Variants of an antibody Fv against a bacterial CxxH/CxxC protein

The starting design is a 223-residue antibody Fv, made of heavy (HC) and light (LC) variable domains, and it cannot be placed with any certainty on its target, a bacterial CxxH/CxxC protein. All structures and effects on binding here are computed from predictions of the interface, not measured.

Target sequence: MEVDNMNEYEREMEIIALLSNIDDNYTYVNCDKDVVEHSCEKTNEQRQIKLIEVEYFKDAGLKVDKANFCDECKQVFVYKP

Starting design: VH: QVQLQESGPGLVKPSETLSLTCTVSGFSVSSYSWHWVRQAPGKGLEWLGVISSDGYKHYNTPFTSRLTISVDTSKNQFSLKLSSVTAADTAVYYCARDEHFLFDHWGQGTLVTVSS VL: EIVLTQSPDFQSVTPKEKVTITCRASQSLGKVVHWYQQKPDQSPKLLIKHASTLESGIPSRFSGSGSGTDFTLTINSLEAEDAATYYCQQIYTKPWTFGQGTKLEIK

Modelled complex:
Amino acid sequence: MEVDNMNEYEREMEIIALLSNIDDNYTYVNCDKDVVEHSCEKTNEQRQIKLIEVEYFKDAGLKVDKANFCDECKQVFVYKP
Amino acid sequence: QVQLQESGPGLVKPSETLSLTCTVSGFSVSSYSWHWVRQAPGKGLEWLGVISSDGYKHYNTPFTSRLTISVDTSKNQFSLKLSSVTAADTAVYYCARDEHFLFDHWGQGTLVTVSS
Amino acid sequence: EIVLTQSPDFQSVTPKEKVTITCRASQSLGKVVHWYQQKPDQSPKLLIKHASTLESGIPSRFSGSGSGTDFTLTINSLEAEDAATYYCQQIYTKPWTFGQGTKLEIK
């Protein structure tokens, strides 16, 4: 199963842009070793989405979350224990 | 304390290459991402491009064929080369530090004039 | 490419008055907008981050608000030292772009 190899700087930037939005449309996950097993409806493929730690500003100030998104369907995943 | 200082020739002839260096002190150039931004006289700010700590580069669309940004970790510097310049490239050039996608430190700027 | 349109381009203002500068984006940005202050012959300085959060050391007379496409920078009681050009910036998608700037002068 494939882990995201996209450039880390570009990936972090896009995640921060998405997480900083006021309309919160995310899938919250509790996953082992920060990997989400994602059944992508757009591609009909199983995809592994590695969550990365990002630091960003929202609502009450500085936040740190583990998150990522699927390049194909654009679904956003956020770790929530 | 982080300080950035632009250096390079203040006058460049048309069709030649504009070359600038930003010297970083107070922090390792390899620990952050770095930007070049320019400002034509009396005009607004124009983002030129970025080089990230992990080697990612992206240049603003009008500059993709003419701009090169590079890092020299041994000198704690990063640089800009802009080829085939015209009078439209006359501007004050700023280097800037990228801290979590915020330009929190800027150099003082250096004026480059493109003139025959 | 995201276009940021500021309003007004220029304003001459009496000290102690309230000043409002707007920035309108060509697409929704959430809150991923920053404001910079540039005094004459100086480099830009980060003023407000993520639409509404003041950078450390910035006076409380500055405030920012907005989300989506419409953002506002407010100076509640203008000081003489606030004479500068103000720029909004988006970091939502590449290429990163700035607004055209709003120049404030003191009467």

Binder residues carry HC or LC and are numbered sequentially along each chain, not by an antibody scheme. Each variant is made from, and compared with, the best design so far, called the baseline.

Variant 1. HC Y56→N / LC H50→M is predicted to destabilize the complex. The first change trades an aromatic ring in CDR-H2 for a short amide, and the second puts a flexible, nonpolar side chain in place of a histidine in CDR-L2. Neither the starting design nor the variant has a reliable position on the target, so contacts cannot explain the difference. The starting design remains the baseline.

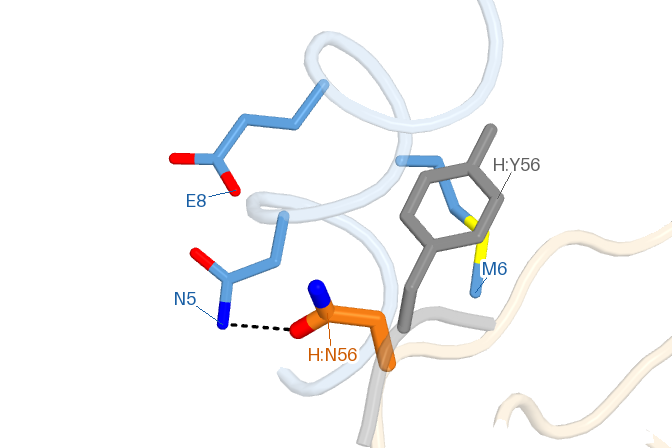
HC Y56→N near target N5, M6 and E8, with the old binder laid onto the new pose and, as in all close-ups, the old side chain gray, the new one orange and target residues blue. Only one of the repeated predictions is pictured each time, with dashes for its possible hydrogen bonds; the description keeps to bonds found in a majority of the models.

Variant 2. LC W96→F, in CDR-L3, is predicted to stabilize the complex. The Fv now takes up a defined position, with LC F96 resting against M13 on a target helix. Phenylalanine offers the methionine a nonpolar aromatic face and may fit where the larger indole does not, though there is no dependable earlier structure to check this against. The change is carried forward.

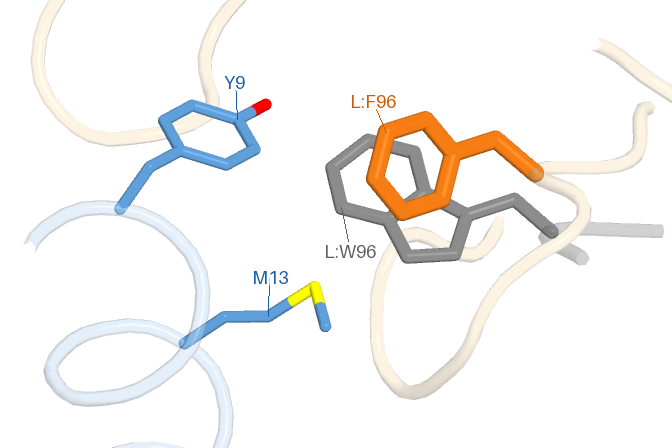
LC W96→F with target Y9 and M13.

Variant 3. With LC L29→F in CDR-L1, the prediction is a less stable complex. The leucine has no consistent contact with the target, and the phenylalanine only grazes target N21. The ring thus adds bulk for almost no new interface. It may disturb the shape of its own loop, but the contacts do not establish a cause. The baseline keeps leucine.

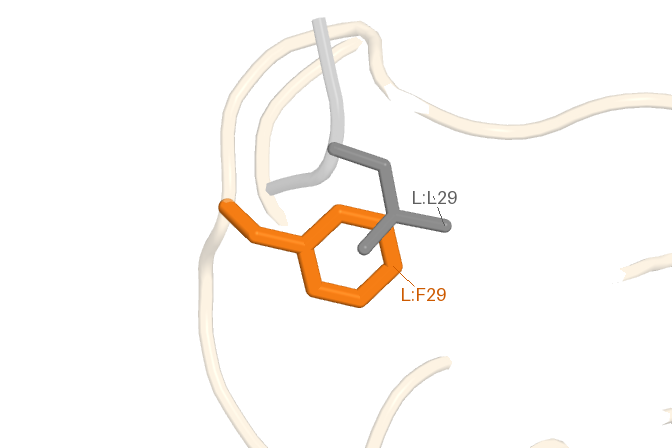
LC L29→F, with no target residue near enough to be drawn.

Variant 4. HC S33→Y, in CDR-H1, is predicted to stabilize the complex greatly. Both side chains lie against target Y9, but a tyrosine ring has much more surface to offer an aromatic neighbour than serine does. The effect also reaches CDR-H3, where HC H100 gains a hydrogen bond to target E12 and settles against target E12 and V54, while HC S52 loses touch with target Y9. The gain plausibly reflects both the larger ring and this reseating of the heavy chain. The variant becomes the baseline.

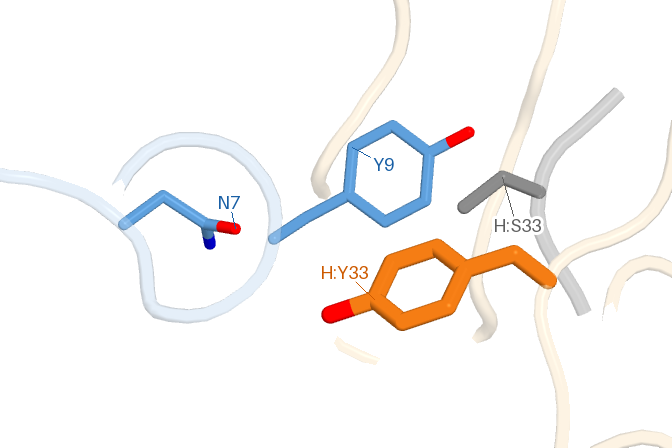
HC S33→Y with target N7 and Y9.

Variant 5. The CDR-L1 pair LC L29→V / LC K31→R is expected to destabilize the complex. Valine gives up the faint contact that LC L29 makes with target S20 in this baseline. LC K31 brushes target S20, Y56, K58 and D59, whereas the arginine lies against target K58, another positive side chain. LC S28 gains a hydrogen bond to target N21 and LC K94 gains packing against target E10, but the hydrogen bonds from HC H35 to target Y9 and from HC H100 to target E12 disappear. Those heavy-chain losses may outweigh the gains. Neither change is kept.

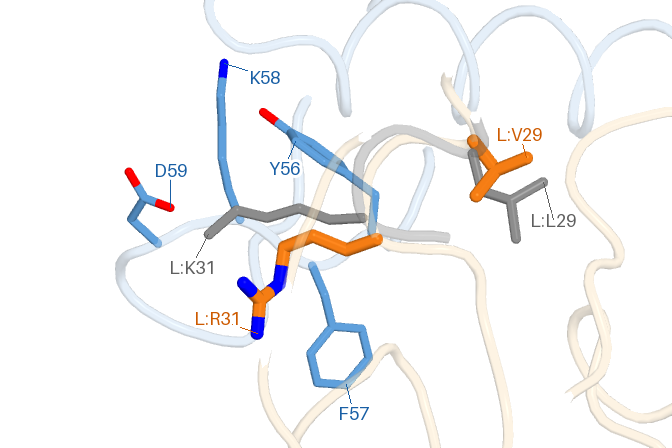
LC L29→V / LC K31→R with target Y56, F57, K58 and D59.

Variant 6. HC Y33→N / LC K94→L comes out as destabilizing in the prediction. The asparagine still meets target Y9, but without a ring. In CDR-L3, leucine preserves the contact of LC K94 with target M13 and cannot replace its salt bridge to target E10. Elsewhere, HC H100 loses its packing against target E12 and V54, and LC H50 leaves target Y56. HC S52 returns to target Y9, while HC D54 comes close to the like charge of target E8. The cost appears to be spread across the interface and cannot be assigned to either change alone. The baseline stands.

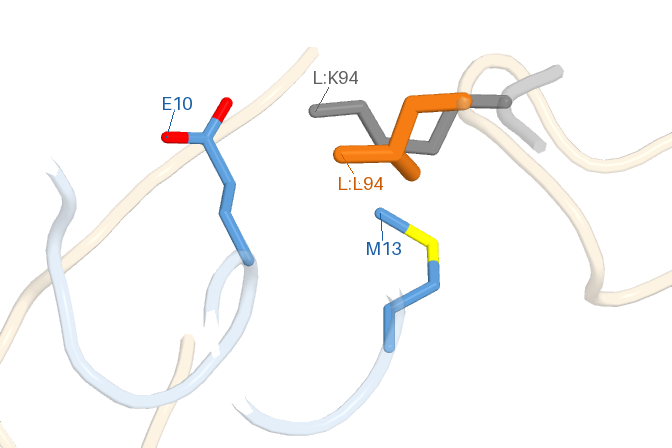
LC K94→L with target E10 and M13.

Variant 7. The framework change LC K49→F leaves predicted stability about where it was. Lysine and phenylalanine both lean on target F57, which suggests that the hydrocarbon stretch of the lysine already serves as a nonpolar partner. LC K31 gains a backbone hydrogen bond with target S20 and LC H50 loses its packing against target F57, an exchange that may roughly cancel. Lysine is retained.

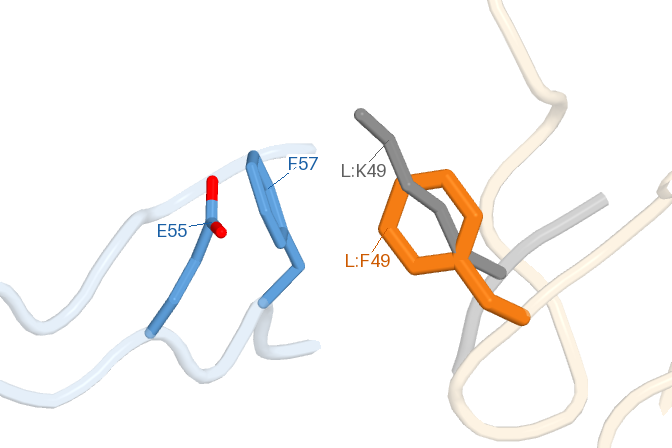
LC K49→F with target E55 and F57.

Variant 8. Together, HC H35→W / LC L29→V are predicted to stabilize the complex. In CDR-H1, tryptophan keeps the hydrogen bond that histidine makes to target Y9, and its larger ring may fill the surrounding space better. Valine, like the leucine before it, only skims target S20. HC L102 now reaches target E55 and LC K31 forms a backbone hydrogen bond with target S20. Against that, HC E99 approaches the like-charged target E55, and LC H50 loses its packing against target F57. The tryptophan has the more direct role at the interface, but its effect is not isolated from that of the valine. Both changes enter the baseline.

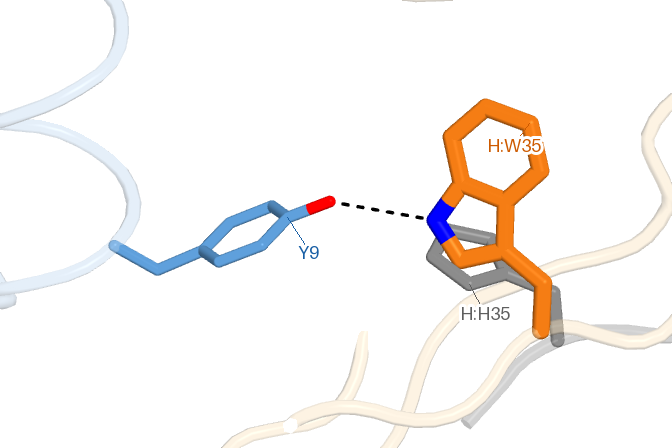
HC H35→W with target Y9.

Variant 9. HC Y56→H is predicted to destabilize the complex severely. In the baseline, this CDR-H2 tyrosine lies across target N7, Y9 and E10 and hydrogen-bonds to that glutamate. With histidine, the Fv no longer has a well-defined position. Histidine is also aromatic and can form hydrogen bonds, but it is shorter and more polar, and probably cannot cover the same surface while reaching the carboxylate. Tyrosine stays.

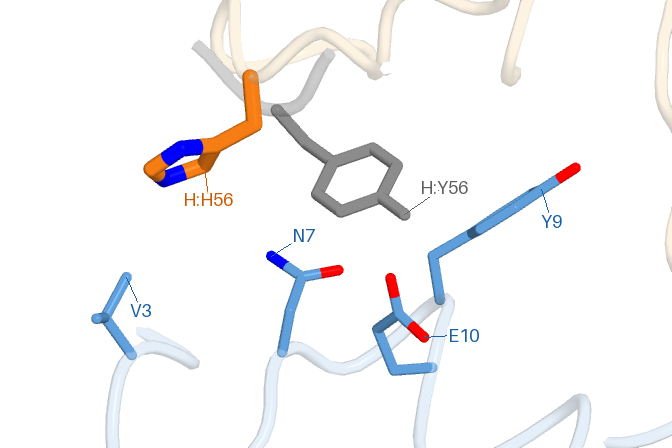
HC Y56→H laid onto the baseline pose, with target V3, N7, Y9 and E10.

Variant 10. For HC D98→K in CDR-H3, the computed result is a large destabilization. The aspartate sits against target Y9 and hydrogen-bonds to it, a natural pairing of a carboxylate with a tyrosine. Lysine is longer, carries the opposite charge and cannot accept a hydrogen bond through its side chain. Any of these differences could be why the variant cannot be placed reliably. The change is dropped.

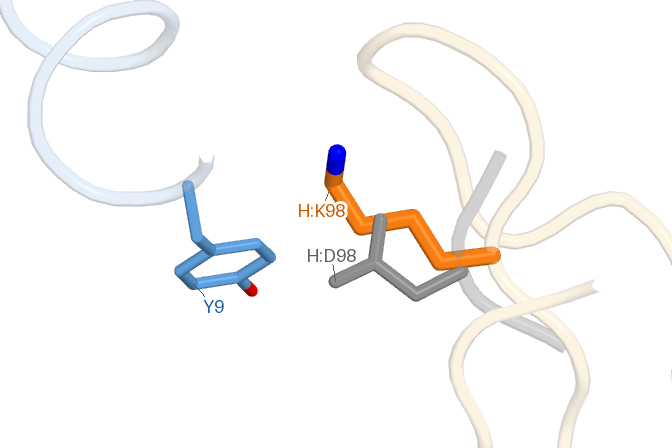
HC D98→K superimposed on the baseline pose, with target Y9.

Variant 11. HC V50→L, in CDR-H2, is predicted to make the complex far less stable. The valine is among the side chains surrounding target Y9, and with leucine the binding arrangement becomes uncertain. Both residues are nonpolar, so shape is the likely issue: one extra carbon and a different branch point may crowd the space that the target ring needs. The baseline is unchanged.

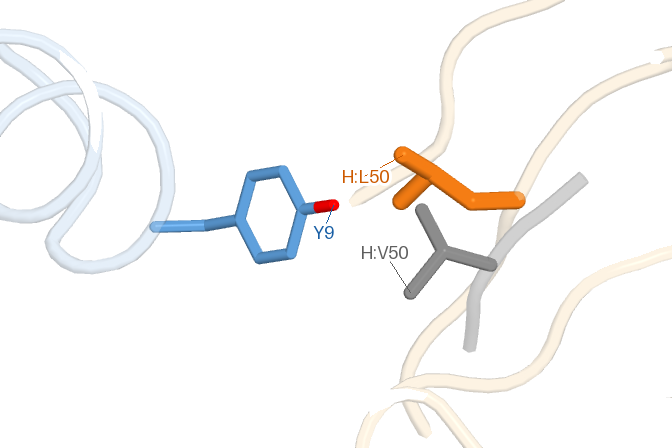
HC V50→L with target Y9.

Variant 12. HC Y33→N / LC K94→L, now on the baseline containing HC W35 and LC V29, has essentially no predicted effect on stability. As in variant 6, the contacts with target Y9 and M13 persist, the salt bridge to target E10 goes, HC S52 meets target Y9 and HC D54 nears target E8. This time HC W35 loses its hydrogen bond to target Y9, but HC H100 and LC H50 hold their contacts. That may be why the same pair is tolerated here, and it shows how a result can depend on the rest of the sequence. The pair is not adopted.

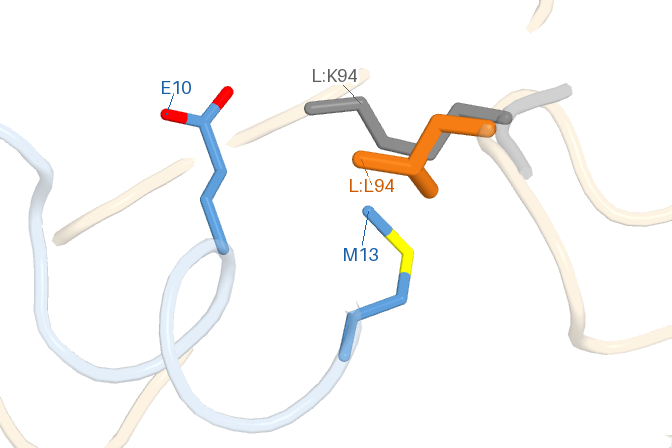
LC K94→L in variant 12, with target E10 and M13.

Variant 13. HC Y56→M / LC Y92→H is predicted to destabilize the complex sharply. HC Y56 covers target N7, Y9 and E10, while LC Y92 in CDR-L3 rests on target A17 and hydrogen-bonds to target N21. The variant replaces a tyrosine near each end of this helical stretch and has no trustworthy placement. Given variant 9, losing HC Y56 could be enough, so the separate cost of the light-chain change is unknown. Both tyrosines remain.

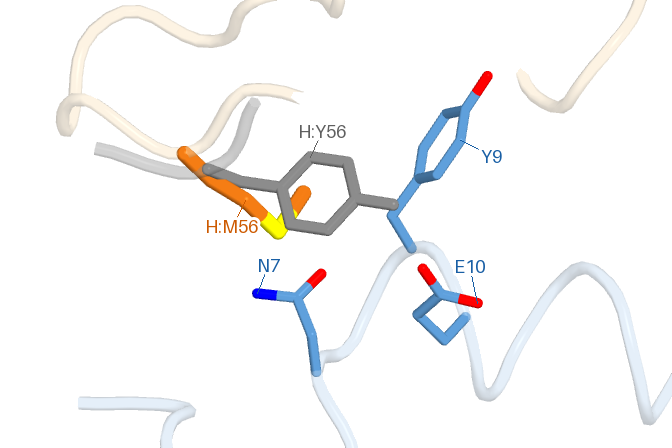
HC Y56→M laid onto the baseline pose, with target N7, Y9 and E10.

Variant 14. HC F101→A brings a large predicted loss of stability. This CDR-H3 phenylalanine spans target Y9, E12 and M13, on neighbouring turns of the helix. A methyl group cannot cover that surface and presumably leaves a gap in the middle of the interface, consistent with the variant having no clear binding position. The baseline keeps the ring.

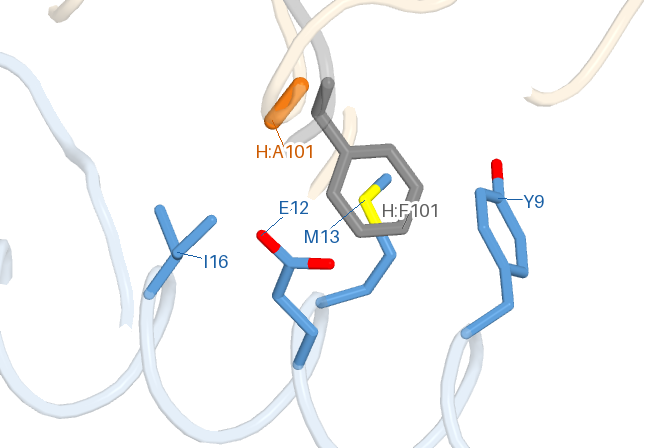
HC F101→A with target Y9, E12, M13 and I16.

Variant 15. The combination HC F101→A / LC K94→L is predicted to destabilize the complex strongly. It removes both the ring over target Y9, E12 and M13 and the positive charge paired with target E10, and the position of the Fv is again unresolved. The alanine alone has a similar outcome in variant 14, so it is the likely cause, and a leucine at LC 94 does not compensate. Neither change is carried forward.

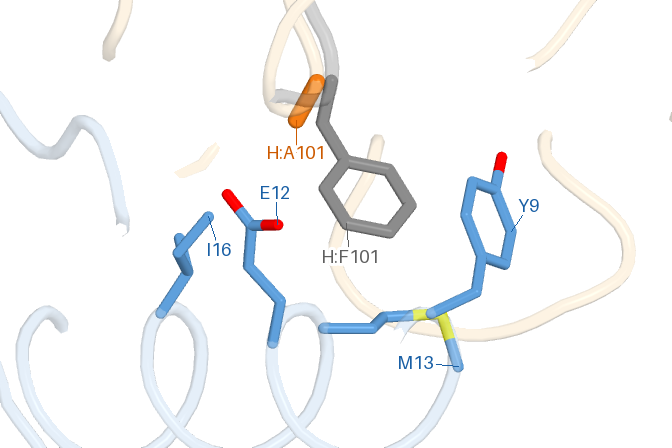
HC F101→A in variant 15, overlaid on the baseline pose with target Y9, E12, M13 and I16.

Variant 16. LC K49→L, in the framework, is predicted to destabilize the complex. Lysine lies against target F57, whereas leucine meets target A60 instead. HC F101 and HC L102 gain contact with target Y56, but HC H100 leaves target E53 and HC L102 leaves target E55. LC H50 trades its hydrogen bond to the backbone of target F57 for packing against that residue. Since phenylalanine is tolerated at LC 49, the missing charge is an unlikely explanation, and what seems to matter is a side chain that stays on target F57. Lysine is kept.

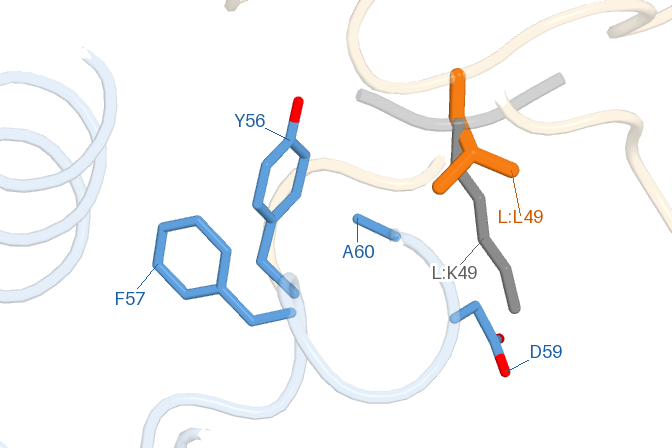
LC K49→L with target Y56, F57, D59 and A60.

Variant 17. With LC V32→L in CDR-L1, the complex is predicted to be about as stable as before. Valine contacts target I16, and leucine extends that reach to target A17, S20 and Y56. Its neighbour LC K31, however, loses the backbone hydrogen bond with target S20, which may offset the broader packing. The baseline retains valine.

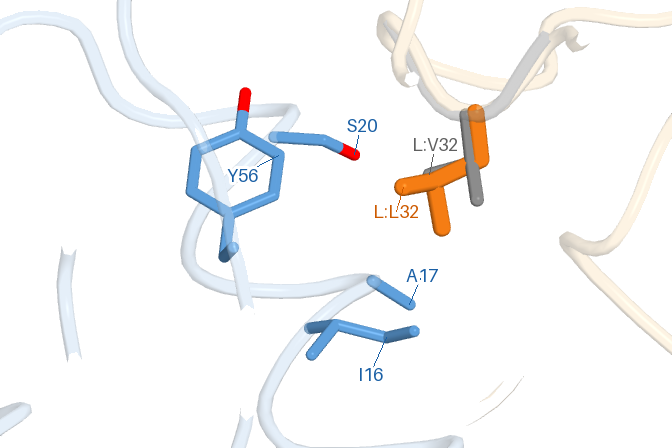
LC V32→L with target I16, A17, S20 and Y56.

The best design overall is variant 8, which differs from the start by HC S33→Y / HC H35→W / LC L29→V / LC W96→F. Its interface is modelled with confidence, and its complex is predicted to be far more stable than that of the starting design.

Final design: VH: QVQLQESGPGLVKPSETLSLTCTVSGFSVSSYYWWWVRQAPGKGLEWLGVISSDGYKHYNTPFTSRLTISVDTSKNQFSLKLSSVTAADTAVYYCARDEHFLFDHWGQGTLVTVSS VL: EIVLTQSPDFQSVTPKEKVTITCRASQSVGKVVHWYQQKPDQSPKLLIKHASTLESGIPSRFSGSGSGTDFTLTINSLEAEDAATYYCQQIYTKPFTFGQGTKLEIK

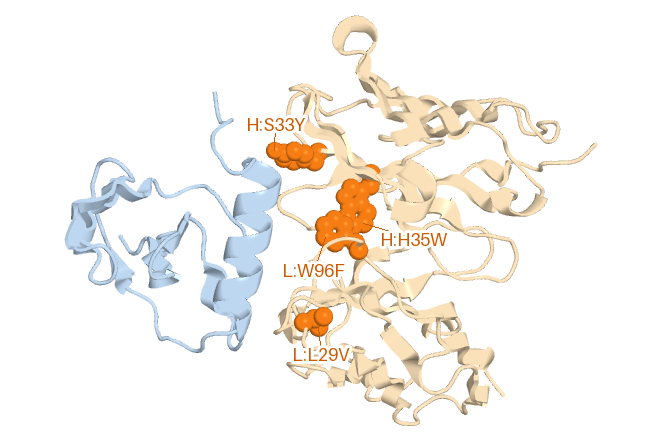
The whole final complex, with the target pale blue, the binder pale orange and the side chains that differ from the start as orange spheres.

Against this target, the predictions favor a close-fitting, largely aromatic enclosure for Y9 and M13 on the target helix. The positions most sensitive to the changes tried call for a tyrosine at HC 56 that also bonds to target E10, a small hydrogen-bond acceptor at HC D98, a compact nonpolar residue at HC V50 and a broad ring at HC F101. Phenylalanine is preferred to tryptophan at LC 96. Tyrosine is much preferred to serine at HC 33, although asparagine there, paired with leucine at LC 94, is tolerated in the final background. HC W35 is favored in combination with LC V29.

Around this core, LC Y92 and LC V32 follow the helix, while LC K31 and CDR-L2 engage the target strand from Y56 to D59. The predictions accept valine or leucine at LC 32, and lysine or phenylalanine at LC 49, both of which stay against target F57. The salt bridge from LC K94 to target E10 appears dispensable when the surrounding contacts hold. They disfavor shrinking the rings at HC 56 and HC 101, placing a long positive side chain at HC 98, adding bulk at HC 50 or LC 29, and using a residue at LC 49 that slips off target F57.